The starting design is a 92-residue minibinder of three helices, modelled against a largely helical surface of a pectinesterase inhibitor domain-containing protein from Jatropha curcas. All structures and binding outcomes here are computed, with no affinity measurements behind them.

Target sequence: MEICSKVEHNAQFCINLLSSHPETKTMDLYGLAQMVIDTANTKLQEIIAITTSLDQSTKDHVLKARYSSCSIYFAIAVNAMQVSKTCVITKKFSNIDLSLTSAKINVVNCRDNRMGGGTIPPNLAQMIQEFDCICQTGEAITRRLHLKN

Starting binder sequence: MFTFSFDDFLDDDDDDGDFSDDFLDFFMDFQVEAFRKEMKKRIRKAIENGDEELADKLMDAFDEILENFEKNYEKLKAHAEESKKEYREEAE

Structure prediction before any mutation:
């Protein structure tokens, strides 16, 4: 609850995320960090699966270039999330802030960078926004975790 | 070849809260490698499928994606410096 007050633009999303996982009532900050990073990884894989499906089904070369460009950004984000997961397990908390920020920036670049042209579907754009918010929640948790340790 | 090895950076475990500049550089190099691998894969696949227009668009996009990668590096560097100041101030 107090963690979400540090999430300036998405405090309500942070509250909803933590509330949707009843186990968070009994978690310490370390457990919350692990849960949020796992949630972000799951969302990223869903985003990748939808983007891959869109790429495979579209015949429009402009949209295919857009989806291919997005998938390149997502591969960079997968790399960053692998680092985030390893860092939480090994308690390298200061490094997690960097890796979550990188993952967030790269996934959002798909939405905001118009390489290849076209417009991504609204449901994909919403999933990207959700990933961004999950990462912001994780940044707040890991920052507080770093300060408390 | 692209296996992440965390053992190279275990020295950060006893850090006074400062980010290692070596970690930032390693992390960015690791990400550049992921970018290059995926770009090559997608261009190669487009060529194999005979989709020359897609291959050309991806090659034209290379400089744009690389440019965004450089902007991301600057954002991460600025973020790391701000975090270092914040951790020091709050640890005191």
């Amino acid at each position: 609850m107090e963690i979400c007050s540090k999430v300036e633009h998405n405090a309500q999303f942070c509250i909803n995320l933590l509330s949707s996982h009843p186990e968070t009532k009994t978690m310490d900050l370390y457990g919350l960090a692990q849960m949020v990073i796992d949630t972000a990884n799951t969302k990223l894989q869903e985003i990748i699966a939808i983007t891959t499906s869109l790429d495979q089904s579209t015949k429009d070369h402009v949209l295919k270039a857009r989806y291919s460009s997005c998938s390149i950004y997502f591969a960079i984000a997968v790399n960053a999330m692998q680092v985030s997961k390893t860092c939480v397990i090994t308690k390298k908390f200061s490094n997690i802030d960097l890796s979550l920020t990188s993952a967030k920036i790269n996934v959002v670049n798909c939405r905001d960078n118009r390489m290849g042209g076209g417009t991504i579907p609204p449901n994909l754009a919403q999933m990207i926004q959700e990933f961004d918010c999950i990462c912001q929640t994780g940044e707040a948790i890991t920052r507080r975790l770093h300060l408390k340790n | 070849m692209f296996t992440f090895s965390f053992d190279d950076f275990l020295d950060d475990d006893d850090d006074d809260g400062d980010f290692s500049d070596d970690f930032l550089d390693f992390f960015m190099d690791f990400q550049v490698e992921a970018f290059r691998k995926e770009m090559k894969k997608r261009i190669r696949k487009a060529i194999e499928n005979g989709d020359e227009e897609l291959a050309d668009k991806l090659m034209d996009a290379f400089d744009e994606i690389l440019e965004n990668f450089e902007k991301n590096y600057e954002k991460l560097k600025a973020h790391a410096e701000e975090s270092k100041k914040e951790y020091r101030e709050e640890a005191e």

The binder's second helix lays a row of phenylalanines across target Ile72, Ile76, Val83 and Leu98. Its third helix runs from target His61 past Tyr73 and Asp97 to Leu147, and its first helix sits by target Thr86. Each variant makes swaps in the baseline, meaning the best binder so far.

Variant 1 combines p.Phe9Tyr in the first helix with p.Asp12Ala in the following loop. Phe9 has no stable partner, and Asp12 only grazes target Lys92. Predicted affinity is essentially unchanged, and neither swap is kept. Neither new residue holds a contact, which probably explains the indifference.

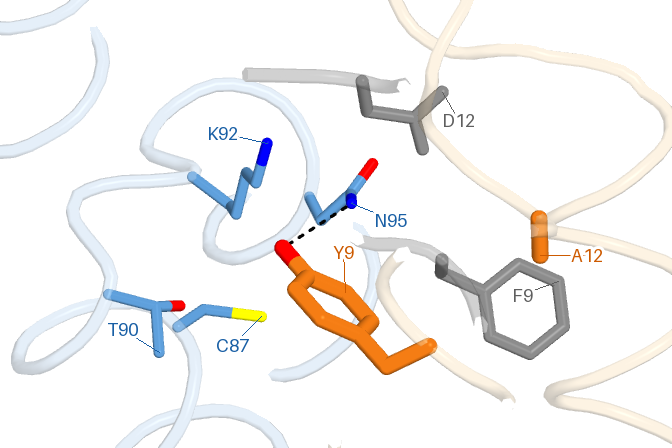
Swaps p.Phe9Tyr and p.Asp12Ala near target Cys87, Thr90, Lys92 and Asn95, with old side chains gray, new ones orange and target residues blue. In every panel, a dashed line is a polar contact in that particular model; only those that persist from model to model count as bonds in the text.

Variant 2 carries p.Glu90Ala near the end of the third helix, where the glutamate rests against target Leu147. The prediction stays level, so the baseline stands. Alanine reaches the same leucine, suggesting that this contact needs neither a charge nor a long side chain.

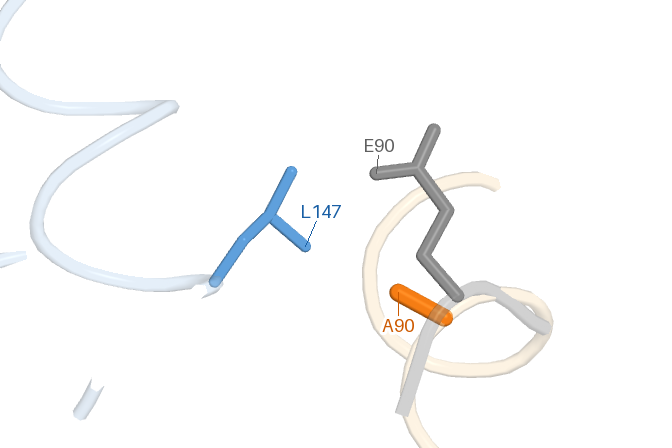
Swap p.Glu90Ala beside target Leu147.

Variant 3 pairs p.Asp7Gln with p.Arg42Tyr. Asp7 has no lasting contact, while Arg42, in the second helix, forms a salt bridge with target Asp55, hydrogen-bonds to Ser71 and lies against Ser68 and Ile72. Predicted affinity increases, and both swaps enter the baseline. Tyr42 gives up the polar bonds and covers target Ser68, Ser71 and Ile72, while Gln7 stays unengaged. A flat ring may suit this patch of small side chains, although the tyrosine is not tested alone.

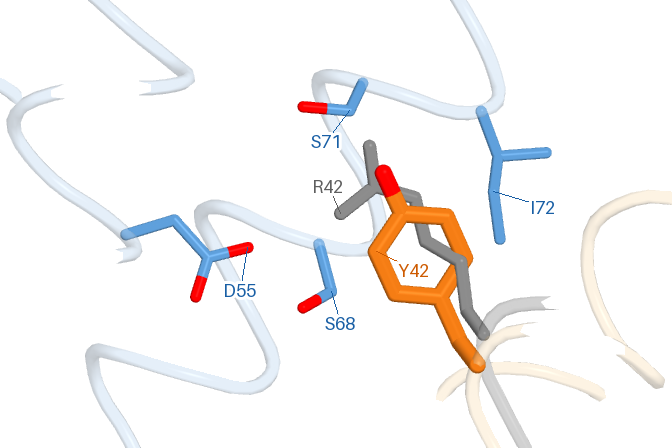
Swap p.Arg42Tyr with target Asp55, Ser68, Ser71 and Ile72.

In variant 4, p.His79Lys replaces a third-helix histidine that hydrogen-bonds to target Asp97 and Thr101. The modelled interaction gets stronger, and the swap is kept. Lys79 lies along target Asp97, Leu98 and Thr101 and forms a salt bridge with the aspartate. Lysine is more reliably charged than histidine, and this pairing probably outweighs repulsion from nearby target Arg143.

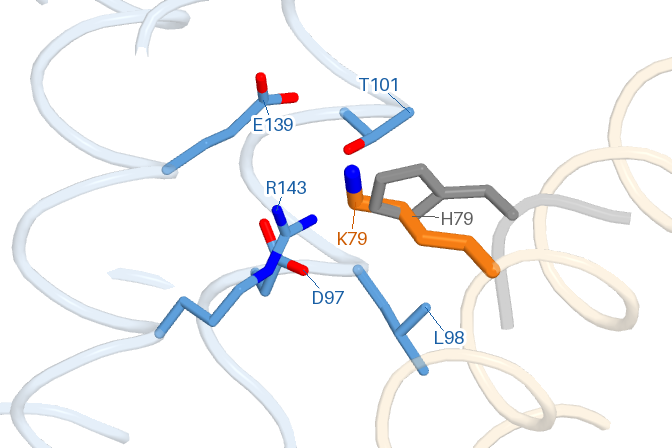
Swap p.His79Lys with target Asp97, Leu98, Thr101, Glu139 and Arg143.

Variant 5 brings together p.Phe6Leu, p.Ile65Val and p.Phe69Leu. Phe6 touches target Val83, Thr86 and Cys87; in the third helix, Ile65 meets target Ile72 and Tyr73, and Phe69 meets target Ile76. The trio comes out ahead in the prediction and is carried forward. Leu6 now contacts target Gln82, Val83 and Thr86, Val65 contacts target Ser69 and Tyr73, and Leu69 retains target Ile76. Smaller hydrophobic side chains may let the helices settle more comfortably, but no single swap can take the credit.

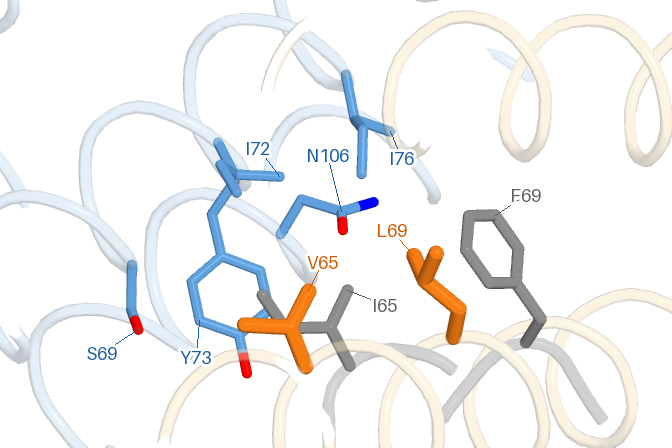
Swaps p.Ile65Val and p.Phe69Leu with target Ser69, Ile72, Tyr73 and Ile76.

Variant 6 introduces p.Phe30Gln, p.Asp51Thr and p.Glu64Thr. Phe30 leans on target Asn79 and Val83, the binder's loop residue Asp51 hydrogen-bonds to target His61, and Glu64 skims target Tyr73 and Asn113 through Met115. The modelled interaction is about as strong as before, and the baseline remains. Thr51 touches target His61 without the hydrogen bond, while Gln30 and Thr64 only brush target Asn79 and Tyr73, respectively. The contacts do not explain why these losses cost so little.

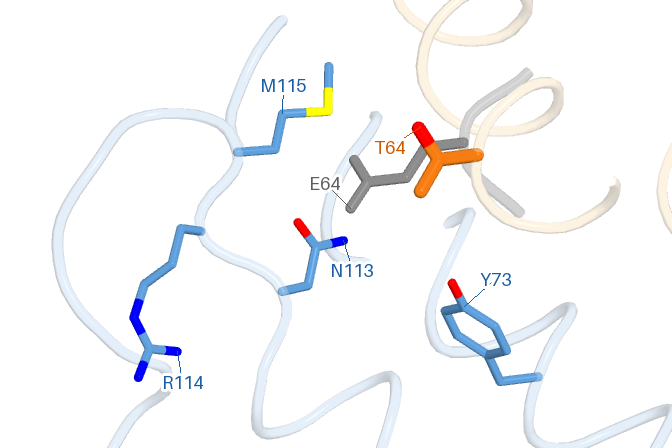
Swap p.Glu64Thr with target Tyr73, Asn113, Arg114 and Met115.

Variant 7 makes p.Phe23Ile in the second helix, where the ring contacts target Val83, Asn95 and Leu98. Predicted affinity increases, making this the baseline. Ile23 keeps only target Asn95, but binder Phe26 gains target Asn79, and binder Phe30 trades target Val83 for Ala75 and Ile76. The benefit may therefore come from repacking of neighboring rings rather than from the isoleucine's own contact.

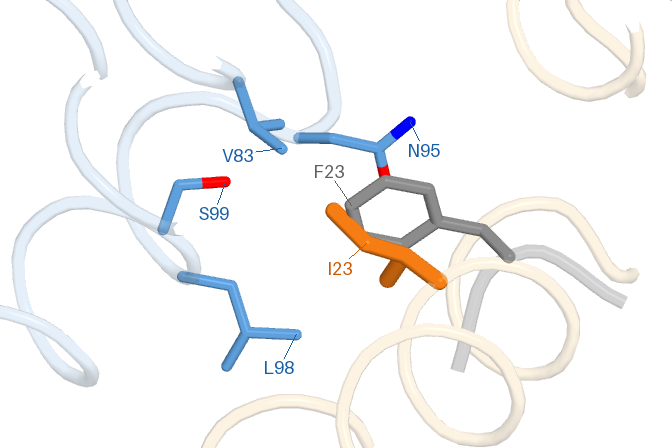
Swap p.Phe23Ile with target Val83, Asn95, Leu98 and Ser99.

Variant 8 joins p.Lys57Arg and p.Ala61Gly early in the third helix. Lys57 lies against target His61 and Val62, and binder Ala61 against target Ala65. The pair ties with the baseline in the prediction and is dropped. Arg57 keeps the same partners, as is plausible for another long, positive side chain, while Gly61 makes only glancing contact with target Ser69 and Met115.

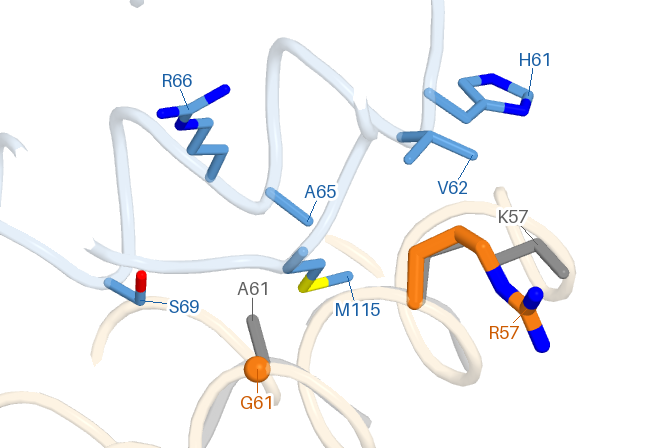
Swaps p.Lys57Arg and p.Ala61Gly with target His61, Val62, Ala65, Ser69 and Met115.

Variant 9 combines p.Phe35Met, p.Val65Leu and p.Leu76Phe. Phe35 touches target Ile72, Val65 touches target Ile72 and Tyr73, and Leu76 sits among target Leu98, Thr101, Ser102 and Ile105. The modelled interaction gets much weaker, and all three swaps are discarded. The binder shifts on the target, with Met35 reaching target Ile72, Tyr73 and Ile76, Leu65 meeting target Ser69 and Tyr73, and Phe76 retaining only target Leu98 and Ser102. Added bulk at binder positions 65 and 76 may disturb the fit, though the three effects cannot be separated.

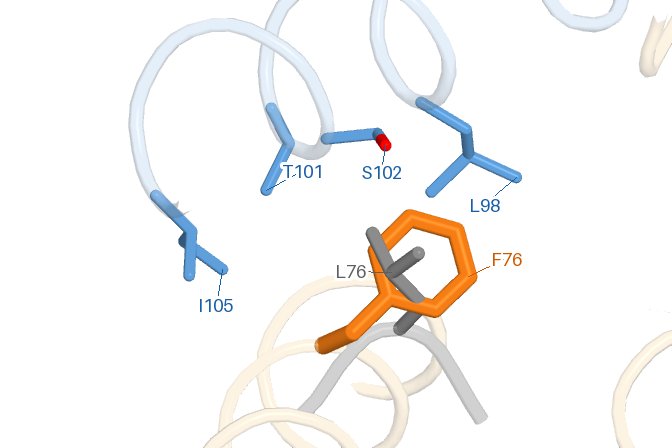
Swap p.Leu76Phe with target Leu98, Thr101, Ser102 and Ile105.

Variant 10 places p.Ser83Leu and p.Glu86Asp late in the third helix, where the old residues lightly touch target Asp97 and Arg143, respectively. Predicted affinity holds about steady, and neither is adopted. Leu83 rests on target Asp97, and Asp86 forms a salt bridge with target Arg143. Binder Lys79 loses some packing against target Asp97, which may offset these gains.

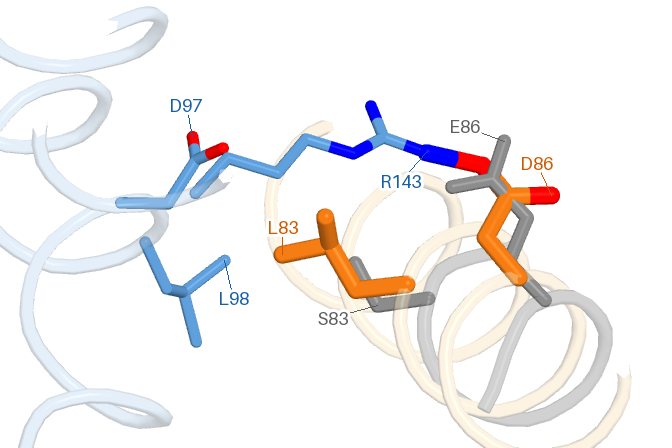
Swaps p.Ser83Leu and p.Glu86Asp with target Asp97, Leu98 and Arg143.

In variant 11, p.Leu69Ile alters a side chain that contacts target Tyr73 and Ile76. It comes out behind in the prediction, so leucine stays. Ile69 keeps target Ile76 but loses the tyrosine, and binder Glu38 loses its hydrogen bond to target Ser71. Because leucine and isoleucine are the same size, shape is the likely cause: isoleucine branches closer to the backbone.

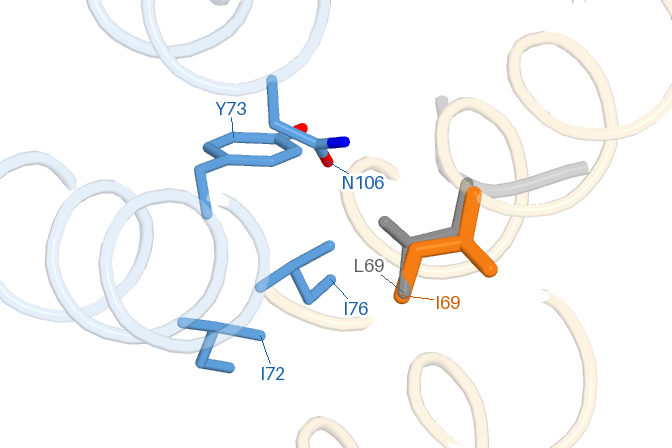
Swap p.Leu69Ile with target Ile72, Tyr73, Ile76 and Asn106.

Variant 12 carries p.Leu76Ala, p.Glu86Asp and p.Glu90Asp. Leu76 spans target Leu98, Thr101, Ser102 and Ile105, Glu86 grazes target Arg143, and Glu90 touches target Leu147. Predicted affinity decreases, and the baseline is retained. Ala76 reaches only target Thr101 and Ser102, Asp86 has no stable partner, and Asp90 exchanges its contact for a salt bridge with target Lys6. Lost hydrophobic packing at binder position 76 is the likeliest cause, since earlier swaps at 86 and 90 are tolerated, but it is not isolated here.

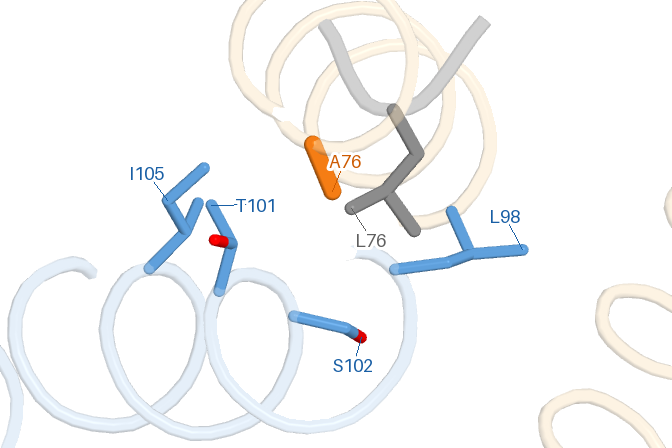
Swap p.Leu76Ala with target Leu98, Thr101, Ser102 and Ile105.

Variant 13 makes p.Glu38Leu in the second helix, where the glutamate hydrogen-bonds to target Ser71 and also touches Ile72. The prediction scarcely moves, and the swap is left out. Leu38 lies against both target residues, so nonpolar packing may compensate for the missing bond.

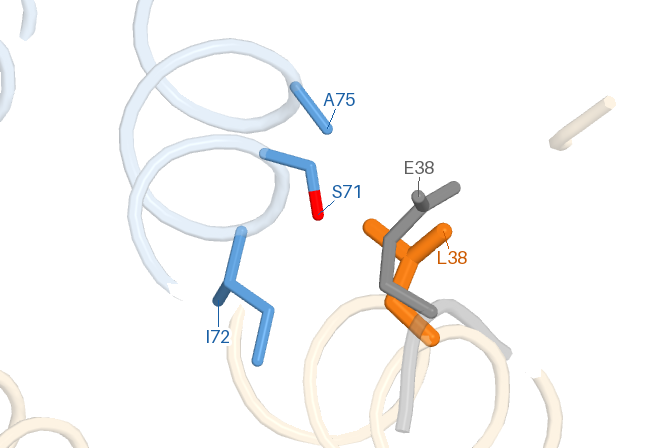
Swap p.Glu38Leu with target Ser71, Ile72 and Ala75.

In variant 14, p.Leu10Trp replaces a first-helix leucine resting on target Thr86. Modelled binding is about the same, leaving the baseline in place. Trp10 spreads over target Thr86, Cys87 and Lys92, but wider coverage of this partly polar patch appears to add little.

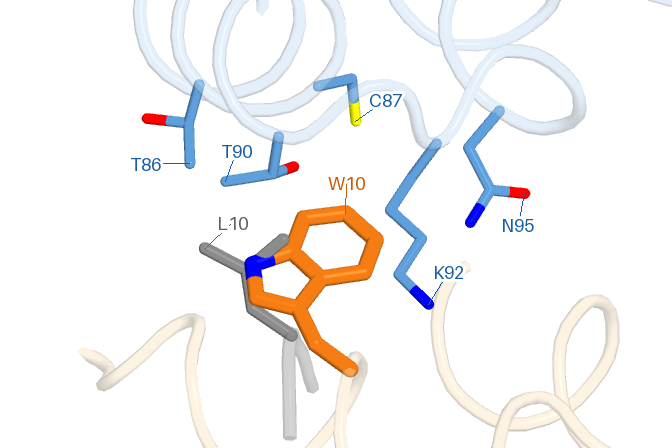
Swap p.Leu10Trp with target Thr86, Cys87, Thr90, Lys92 and Asn95.

Variant 15 introduces p.Ile23Leu where the isoleucine contacts target Asn95. No clear change in predicted affinity follows, and isoleucine stays. Leu23 touches target Leu98 instead, consistent with this position accepting a medium aliphatic side chain without depending on one partner.

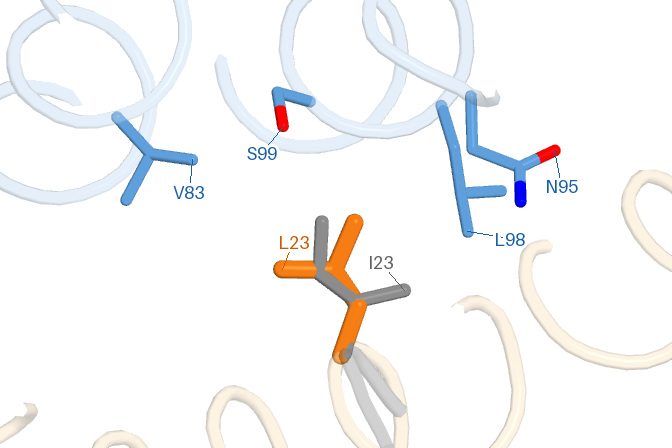
Swap p.Ile23Leu with target Val83, Asn95, Leu98 and Ser99.

The best design overall is variant 7, which carries p.Phe6Leu, p.Asp7Gln, p.Phe23Ile, p.Arg42Tyr, p.Ile65Val, p.Phe69Leu and p.His79Lys. It comes out far ahead of the starting design in the prediction, with a confidently modelled interface.

Final binder sequence: MFTFSLQDFLDDDDDDGDFSDDILDFFMDFQVEAFRKEMKKYIRKAIENGDEELADKLMDAFDEVLENLEKNYEKLKAKAEESKKEYREEAE

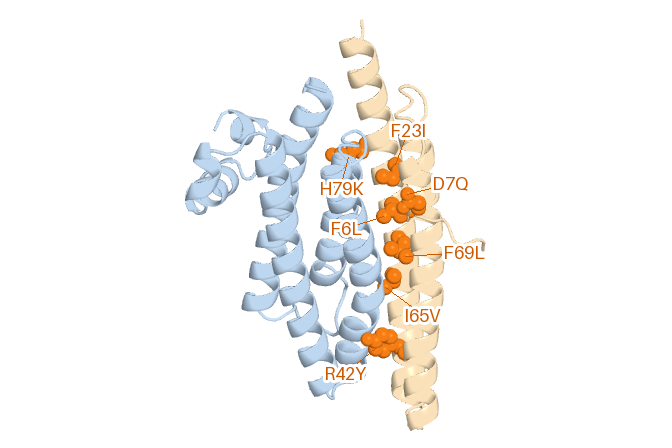
The whole final complex, with the target pale blue, the binder pale orange and side chains that differ from the start as orange spheres.

Against this target, the predictions favor a hydrophobic interface built on the binder's second and third helices, with a well-placed positive charge. Single swaps support lysine at binder position 79 facing target Asp97, leucine rather than isoleucine at 69 against target Tyr73 and Ile76, and isoleucine or leucine rather than phenylalanine at 23. Combined swaps point, less certainly, to tyrosine at 42 over target Ser68 and Ser71, valine at 65 beside target Tyr73, and leucine at 76 between target Leu98 and Ile105. The predictions caution against adding bulk at 65 and 76 together or trimming 76 to alanine. Binder positions 9, 10, 12, 38, 57, 83 and 86 tolerate some change, as does 90 with alanine, but extra contacts at these sites bring no clear predicted gain.